The target is an HPr family phosphocarrier protein from Haloferacales.

Target sequence: MERVVTVVPEDGLHARPAAKFVETAGEYEARVTVEPVDESRPAVAADSMLAVTGLGIKGGNSVKLVADGDDAEAVLDALEAVLTETVDESQ

Starting nanobody, numbered sequentially along the chain: QVQLVESGGGSVQAGGSLRLSCAASGNTFGIRHMGWFRQGPGKEREGVASINIRKGRTYYTDSVKGRFTISQDNAKNTIYLQMNSLKPEDTAMYFCAGEQETYDSDKGVVYSIYWGRGTQVTVSS

Every structure described here, and every gain or loss, is a computed estimate rather than a measurement.

## Trial 1: N52F/Y111D

The starting design is the first reference. Its N52, in CDR2, hydrogen bonds to target D47, and its Y111, in CDR3, rests against target A19, V22 and M49. The variant is far inferior by the score, and no reliable binding pose emerges. Phenylalanine cannot keep the hydrogen bond, and aspartate brings charge to a nonpolar patch, so either substitution could be responsible.

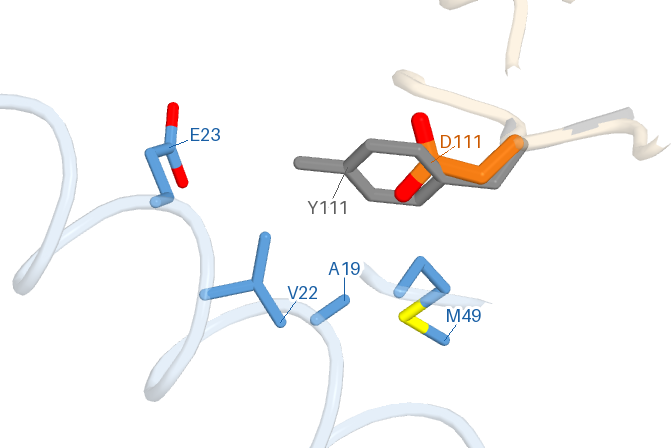
Y111D, overlaid on the reference pose near target A19, V22, E23 and M49, with the old side chain gray, the new one orange and target residues blue. The close-ups each come from a single predicted structure, whose polar contacts are dashed; the text goes by what most predictions agree on, which may be fewer bonds.

## Trial 2: K55H/E99Y

Binder K55 (CDR2) hydrogen bonds to the backbone of target G26. Binder E99 (CDR3) lies along target S48, M49 and L50, hydrogen bonding to the serine and to the backbone of the other two. The calculation strongly disfavors the pair and leaves its placement uncertain. Tyrosine probably cannot mimic a carboxylate gathering neighboring hydrogen-bond donors, and histidine lacks the reach of lysine.

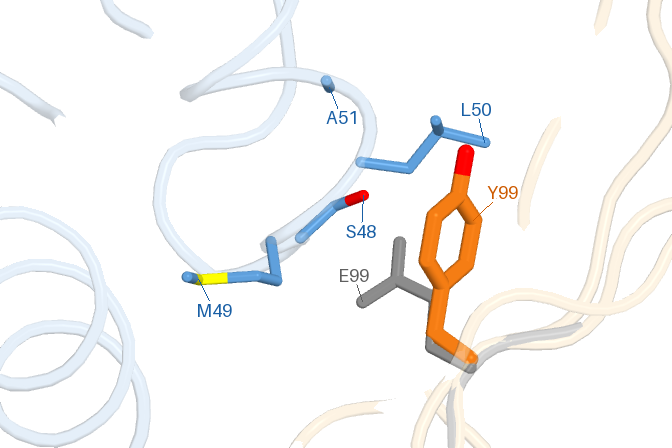
E99Y, overlaid on the reference pose beside target S48, M49, L50 and A51.

## Trial 3: Y59N/I113F

Binder Y59 (CDR2) covers target R31, T33 and A45 and hydrogen bonds to D47, while binder I113 (CDR3) touches target L50. These substitutions are predicted to destabilize the complex greatly, with no dependable pose. Asparagine offers much less packing surface than tyrosine, and a rigid phenyl ring may fit poorly against the leucine.

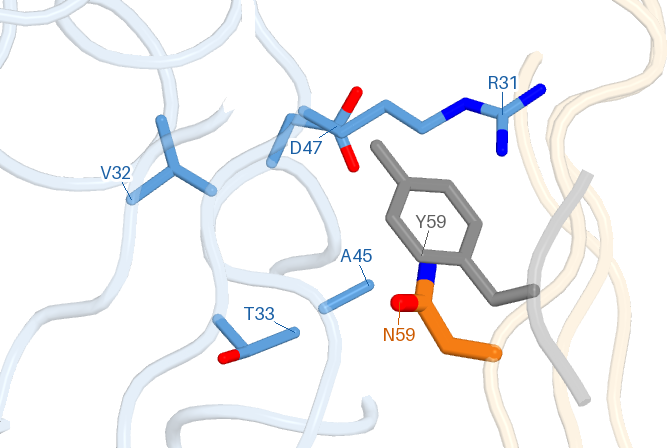
Y59N with target R31, V32, T33, A45 and D47.

## Trial 4: T58N/A97L

Binder T58 (CDR2) hydrogen bonds through its backbone to target R31, and binder A97, at the base of CDR3, only grazes target L50. The result is inferior by the score, and its docking is uncertain. The old contacts explain little, since asparagine could make the same backbone bond. Leucine may crowd a space suited to alanine.

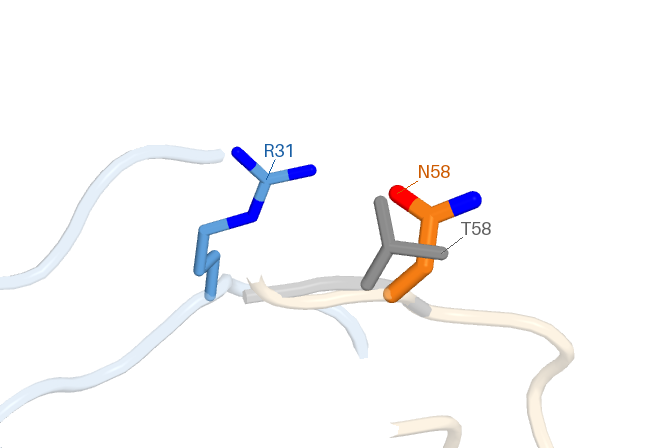
T58N next to target R31.

## Trial 5: R57D/Y59W

Both positions are in CDR2. Binder R57 hydrogen bonds to the backbone of target E29, and binder Y59 spans target R31, T33, A45 and D47. The variant is heavily disfavored by the calculation, which cannot place it with confidence. Aspartate adds negative charge near an acidic target residue, and tryptophan may be too broad for the tyrosine site.

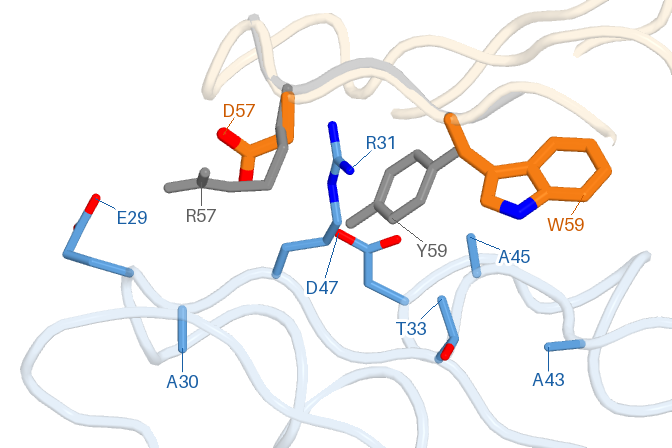
R57D/Y59W, overlaid on the reference pose near target E29, A30, R31, T33, A43, A45 and D47.

## Trial 6: N52D/Y59K

Binder N52 and Y59 both hydrogen bond to target D47, and the tyrosine also lies against target R31, T33 and A45. A large destabilization of the complex is predicted, and no trustworthy pose remains. Like charges are a plausible cause at both sites, with the new aspartate facing target D47 and the new lysine near target R31.

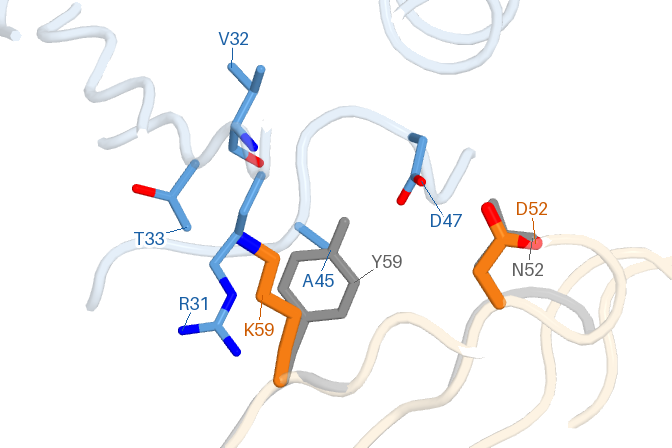
N52D/Y59K, overlaid on the reference pose near target R31, V32, T33, A45 and D47.

## Trial 7: Y59D/Y111D

Aspartate replaces binder Y59, which meets target R31, T33, A45 and D47, and binder Y111, which meets target A19, V22 and M49. By the score, this design is far inferior, and its pose is unresolved. Short, charged side chains probably cannot replace the packing of the rings, and the acidic target residues D47 and E23 are close by.

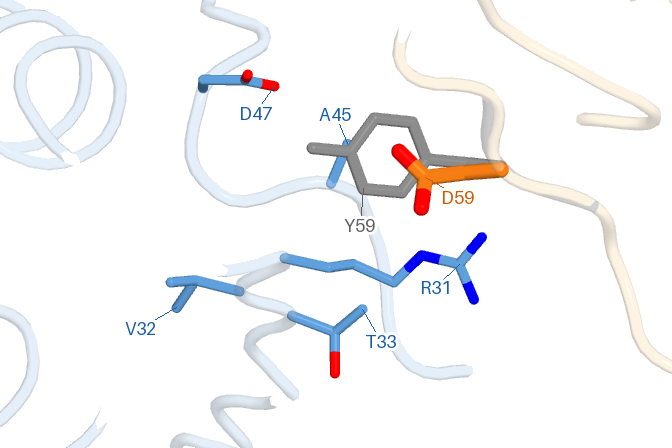
Y59D, overlaid on the reference pose near target R31, V32, T33, A45 and D47.

## Trial 8: K55N/E99I

Binder K55 reaches the backbone of target G26, and binder E99 hydrogen bonds along target S48, M49 and L50. The calculation disfavors the variant and gives no reliable arrangement of the chains. Isoleucine could touch the nonpolar side chains but cannot accept hydrogen bonds. As in trial 2, the lysine changes too, so the glutamate's importance remains an inference.

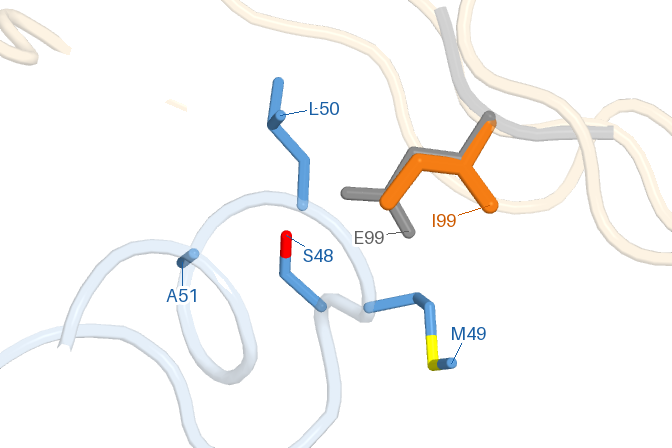
E99I, overlaid on the reference pose beside target S48, M49, L50 and A51.

## Trial 9: H33F/I113W

Binder H33 (CDR1) sits against target D47 and S48 and hydrogen bonds to the aspartate. Binder I113 contacts target L50. The pair is predicted to destabilize the complex severely, leaving the binding mode undefined. Position 113 has now received a large aromatic residue in two unfavorable variants, which suggests limited room, though this trial cannot separate that effect from H33F.

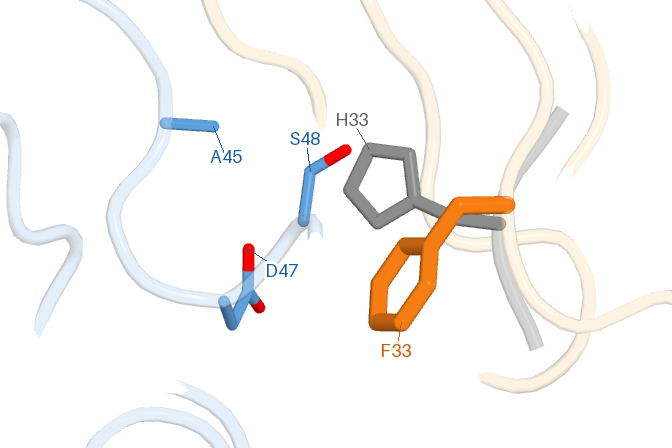
H33F with target A45, D47 and S48.

## Trial 10: H33F/Y111F

Here H33F, at the contact with target D47 and S48, is paired with removal of the hydroxyl from binder Y111, whose ring meets target A19, V22 and M49. The variant is far superior by the score and becomes the reference.

Binder F33 gives up the hydrogen bond but stays against target D47 and S48 and extends to A45. Binder F111 keeps the tyrosine's packing partners. Meanwhile, binder K55 trades the backbone of target G26 for that of A25 and A30, and forms a salt bridge with D47.

Better nonpolar packing and the repositioned lysine may both contribute, and neither substitution can be credited alone. Since F33 is tolerated here, I113W is the likelier problem in trial 9.

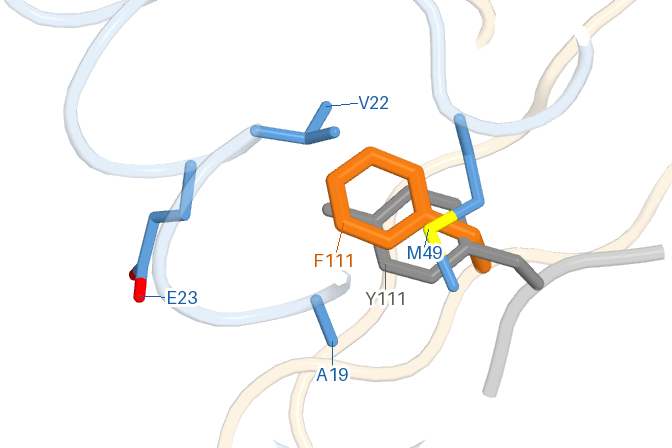
Y111F with target A19, V22, E23 and M49.

## Trial 11: F33P/N52D

Binder F33 now covers target A45, D47 and S48, and binder N52 still hydrogen bonds to target D47. The calculation strongly disfavors these substitutions and finds no convincing pose. Proline removes the ring contact and may distort the binder's backbone. As in trial 6, N52D would set one carboxylate against another.

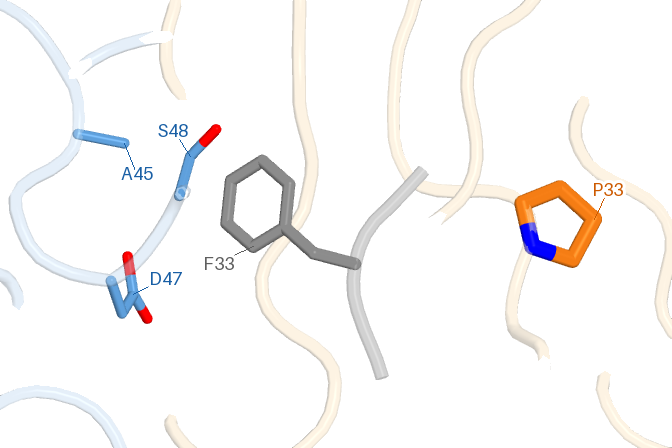
F33P, overlaid on the reference pose near target A45, D47 and S48.

## Trial 12: V109I/I113G

In CDR3, binder V109 leans against target A19 and E23, and binder I113 against target L50. The complex is predicted to be greatly destabilized, and its geometry is uncertain. V109I is the milder chemical change, whereas glycine removes the side chain facing the leucine and may loosen the loop. With trials 3 and 9, this suggests that position 113 needs a medium-sized nonpolar residue.

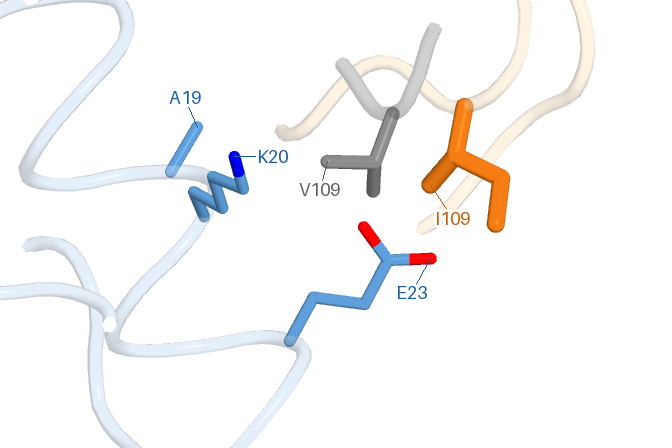
V109I with target A19, K20 and E23.

## Trial 13: Y59S/V109L

Binder Y59 contacts target R31, T33, A45 and D47, and binder V109 contacts target A19 and E23 on the helix. This variant proves far inferior by the score, without a dependable pose. Serine keeps a hydroxyl but has neither the reach nor the surface of tyrosine. Leucine may also be too large at 109, where both enlargements tried belong to unfavorable pairs.

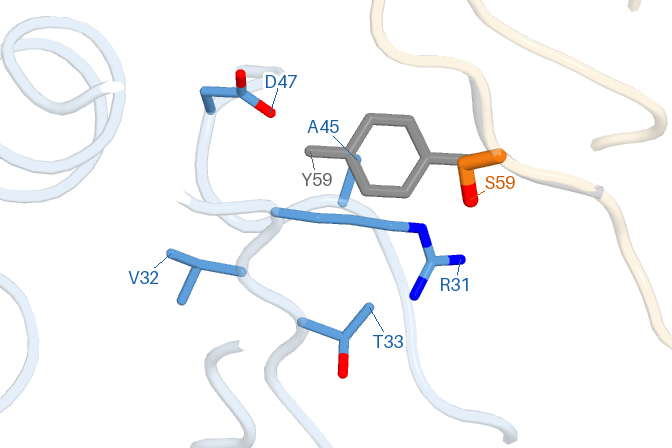
Y59S, overlaid on the reference pose near target R31, V32, T33, A45 and D47.

## Trial 14: F33L/N52I

Aliphatic residues replace binder F33, which lies over target A45, D47 and S48, and binder N52, which hydrogen bonds to target D47. The pair is sharply disfavored by the calculation, and no clear pose emerges. Leucine may cover the patch less well than a flat ring. Isoleucine, like the phenylalanine and aspartate tried at 52, cannot ordinarily donate a side-chain hydrogen bond to the target's carboxylate.

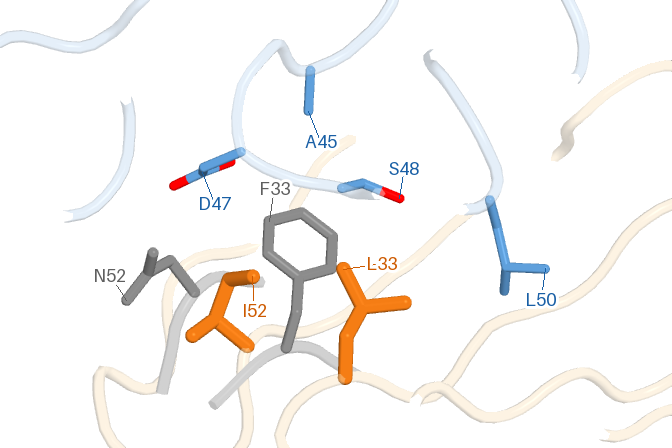
F33L/N52I with target A45, D47, S48 and L50.

## Trial 15: R57F/T102S

Binder R57 hydrogen bonds to the backbone of target E29 and lies against target R31. Binder T102 (CDR3) has no persistent contact with the target. The substitutions are predicted to stabilize the complex substantially, and the variant becomes the reference.

Binder F57 rests on target A30 and R31, while binder S102 also makes no lasting contact. The backbone of binder V109 gains a hydrogen bond to target R16. Binder K55 loses its bond to the backbone of target A30, and binder Y59 loses both its contact with target T33 and its bond to D47.

Replacing an arginine beside another arginine with a neutral ring plausibly relieves repulsion and improves packing. An indirect effect of T102S on CDR3 cannot be excluded.

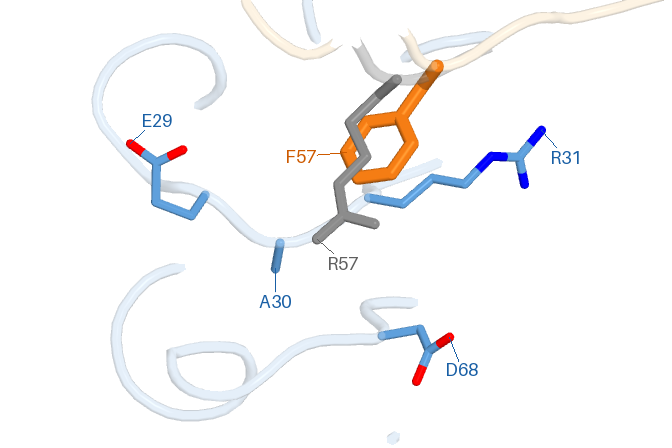
R57F with target E29, A30, R31 and D68.

## Trial 16: R54G/Y59M

Binder R54 (CDR2) forms a salt bridge with target E29 and a hydrogen bond to the backbone of G26. Binder Y59 touches target R31 and A45. The variant is inferior by the score.

Binder G54 has no lasting target contact, and binder M59 lies against target T33, V44 and A45, no longer against R31. Methionine is the only replacement tried at 59 that yields a defined pose, perhaps because it retains nonpolar packing, although the reference has also changed. The loss may come from removing the arginine's interactions, the tyrosine ring or both.

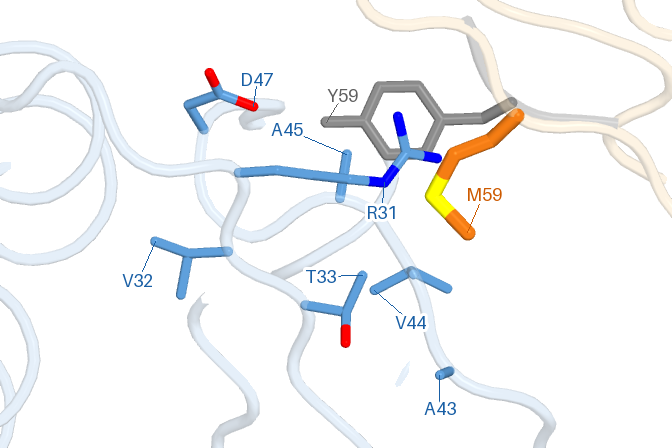
Y59M with target R31, V32, T33, A43, V44, A45 and D47.

## Trial 17: R32T/G108D

Binder R32 (CDR1) only brushes target V22, G26 and D47, and binder G108 (CDR3) has marginal contact with target R16. The calculation favors this pair, which becomes the reference.

Binder T32 makes no persistent contact, while binder D108 forms a salt bridge with target R16. Binder Y103 now touches and hydrogen bonds to target E23, and binder K55 regains the backbone of target A30. The backbone bonds from binder K107 and V109 to target R16 disappear. The new charge pair is a likely contributor, though its effect is not separated from that of R32T.

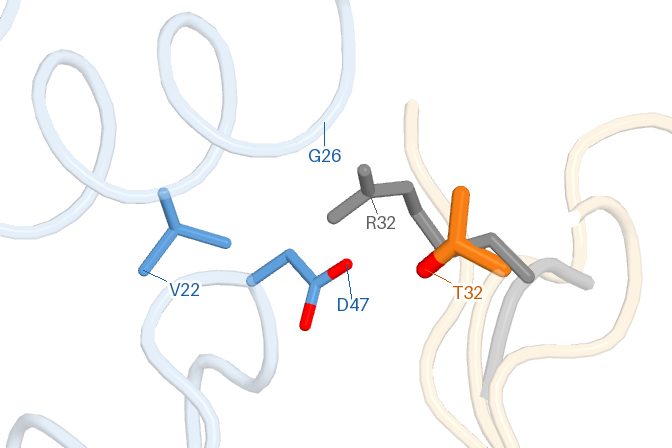
R32T with target V22, G26 and D47.

## The resulting design

The best design overall comes from trial 17 and carries R32T/H33F/R57F/T102S/G108D/Y111F. It is far superior to the starting design by the score, and its interface is predicted with confidence.

Final sequence: QVQLVESGGGSVQAGGSLRLSCAASGNTFGITFMGWFRQGPGKEREGVASINIRKGFTYYTDSVKGRFTISQDNAKNTIYLQMNSLKPEDTAMYFCAGEQESYDSDKDVVFSIYWGRGTQVTVSS

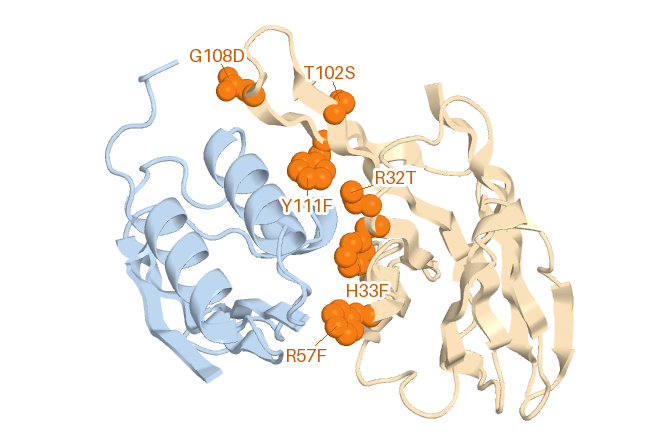
The whole final complex, with the target pale blue, the binder pale orange and the side chains that differ from the start shown as orange spheres.

## What the target wants from a binder

The predictions favor nonpolar cover for the target's exposed patches. Binder F111 and V109 meet the helix around target A19, with F111 also reaching V22 and M49. Binder I113 and the framework residues F37 and W115 surround target L50. Rings are favored at binder 33, against target A45, D47 and S48, and at 57 and 59, beside target R31.

The favored designs also keep well-matched polar partners. Binder N52 and K55 engage target D47, with the lysine also bonding to the backbone of A25, Y28 and A30. Binder E99 hydrogen bonds along target S48 to L50, and the backbone of binder T58 bonds to target R31. At the edges, binder R54 pairs with target E29, D108 with target R16, and Y103 with target E23. Binder E101 remains near the like charge of target E23, an untested position.

The predictions argue against aspartate at binder 52, 57 or 111, short polar or charged residues at 59, uncharged replacements for E99, and either aromatic bulk or glycine at 113. Because every trial changes two positions, these preferences are inferred from pairs of substitutions.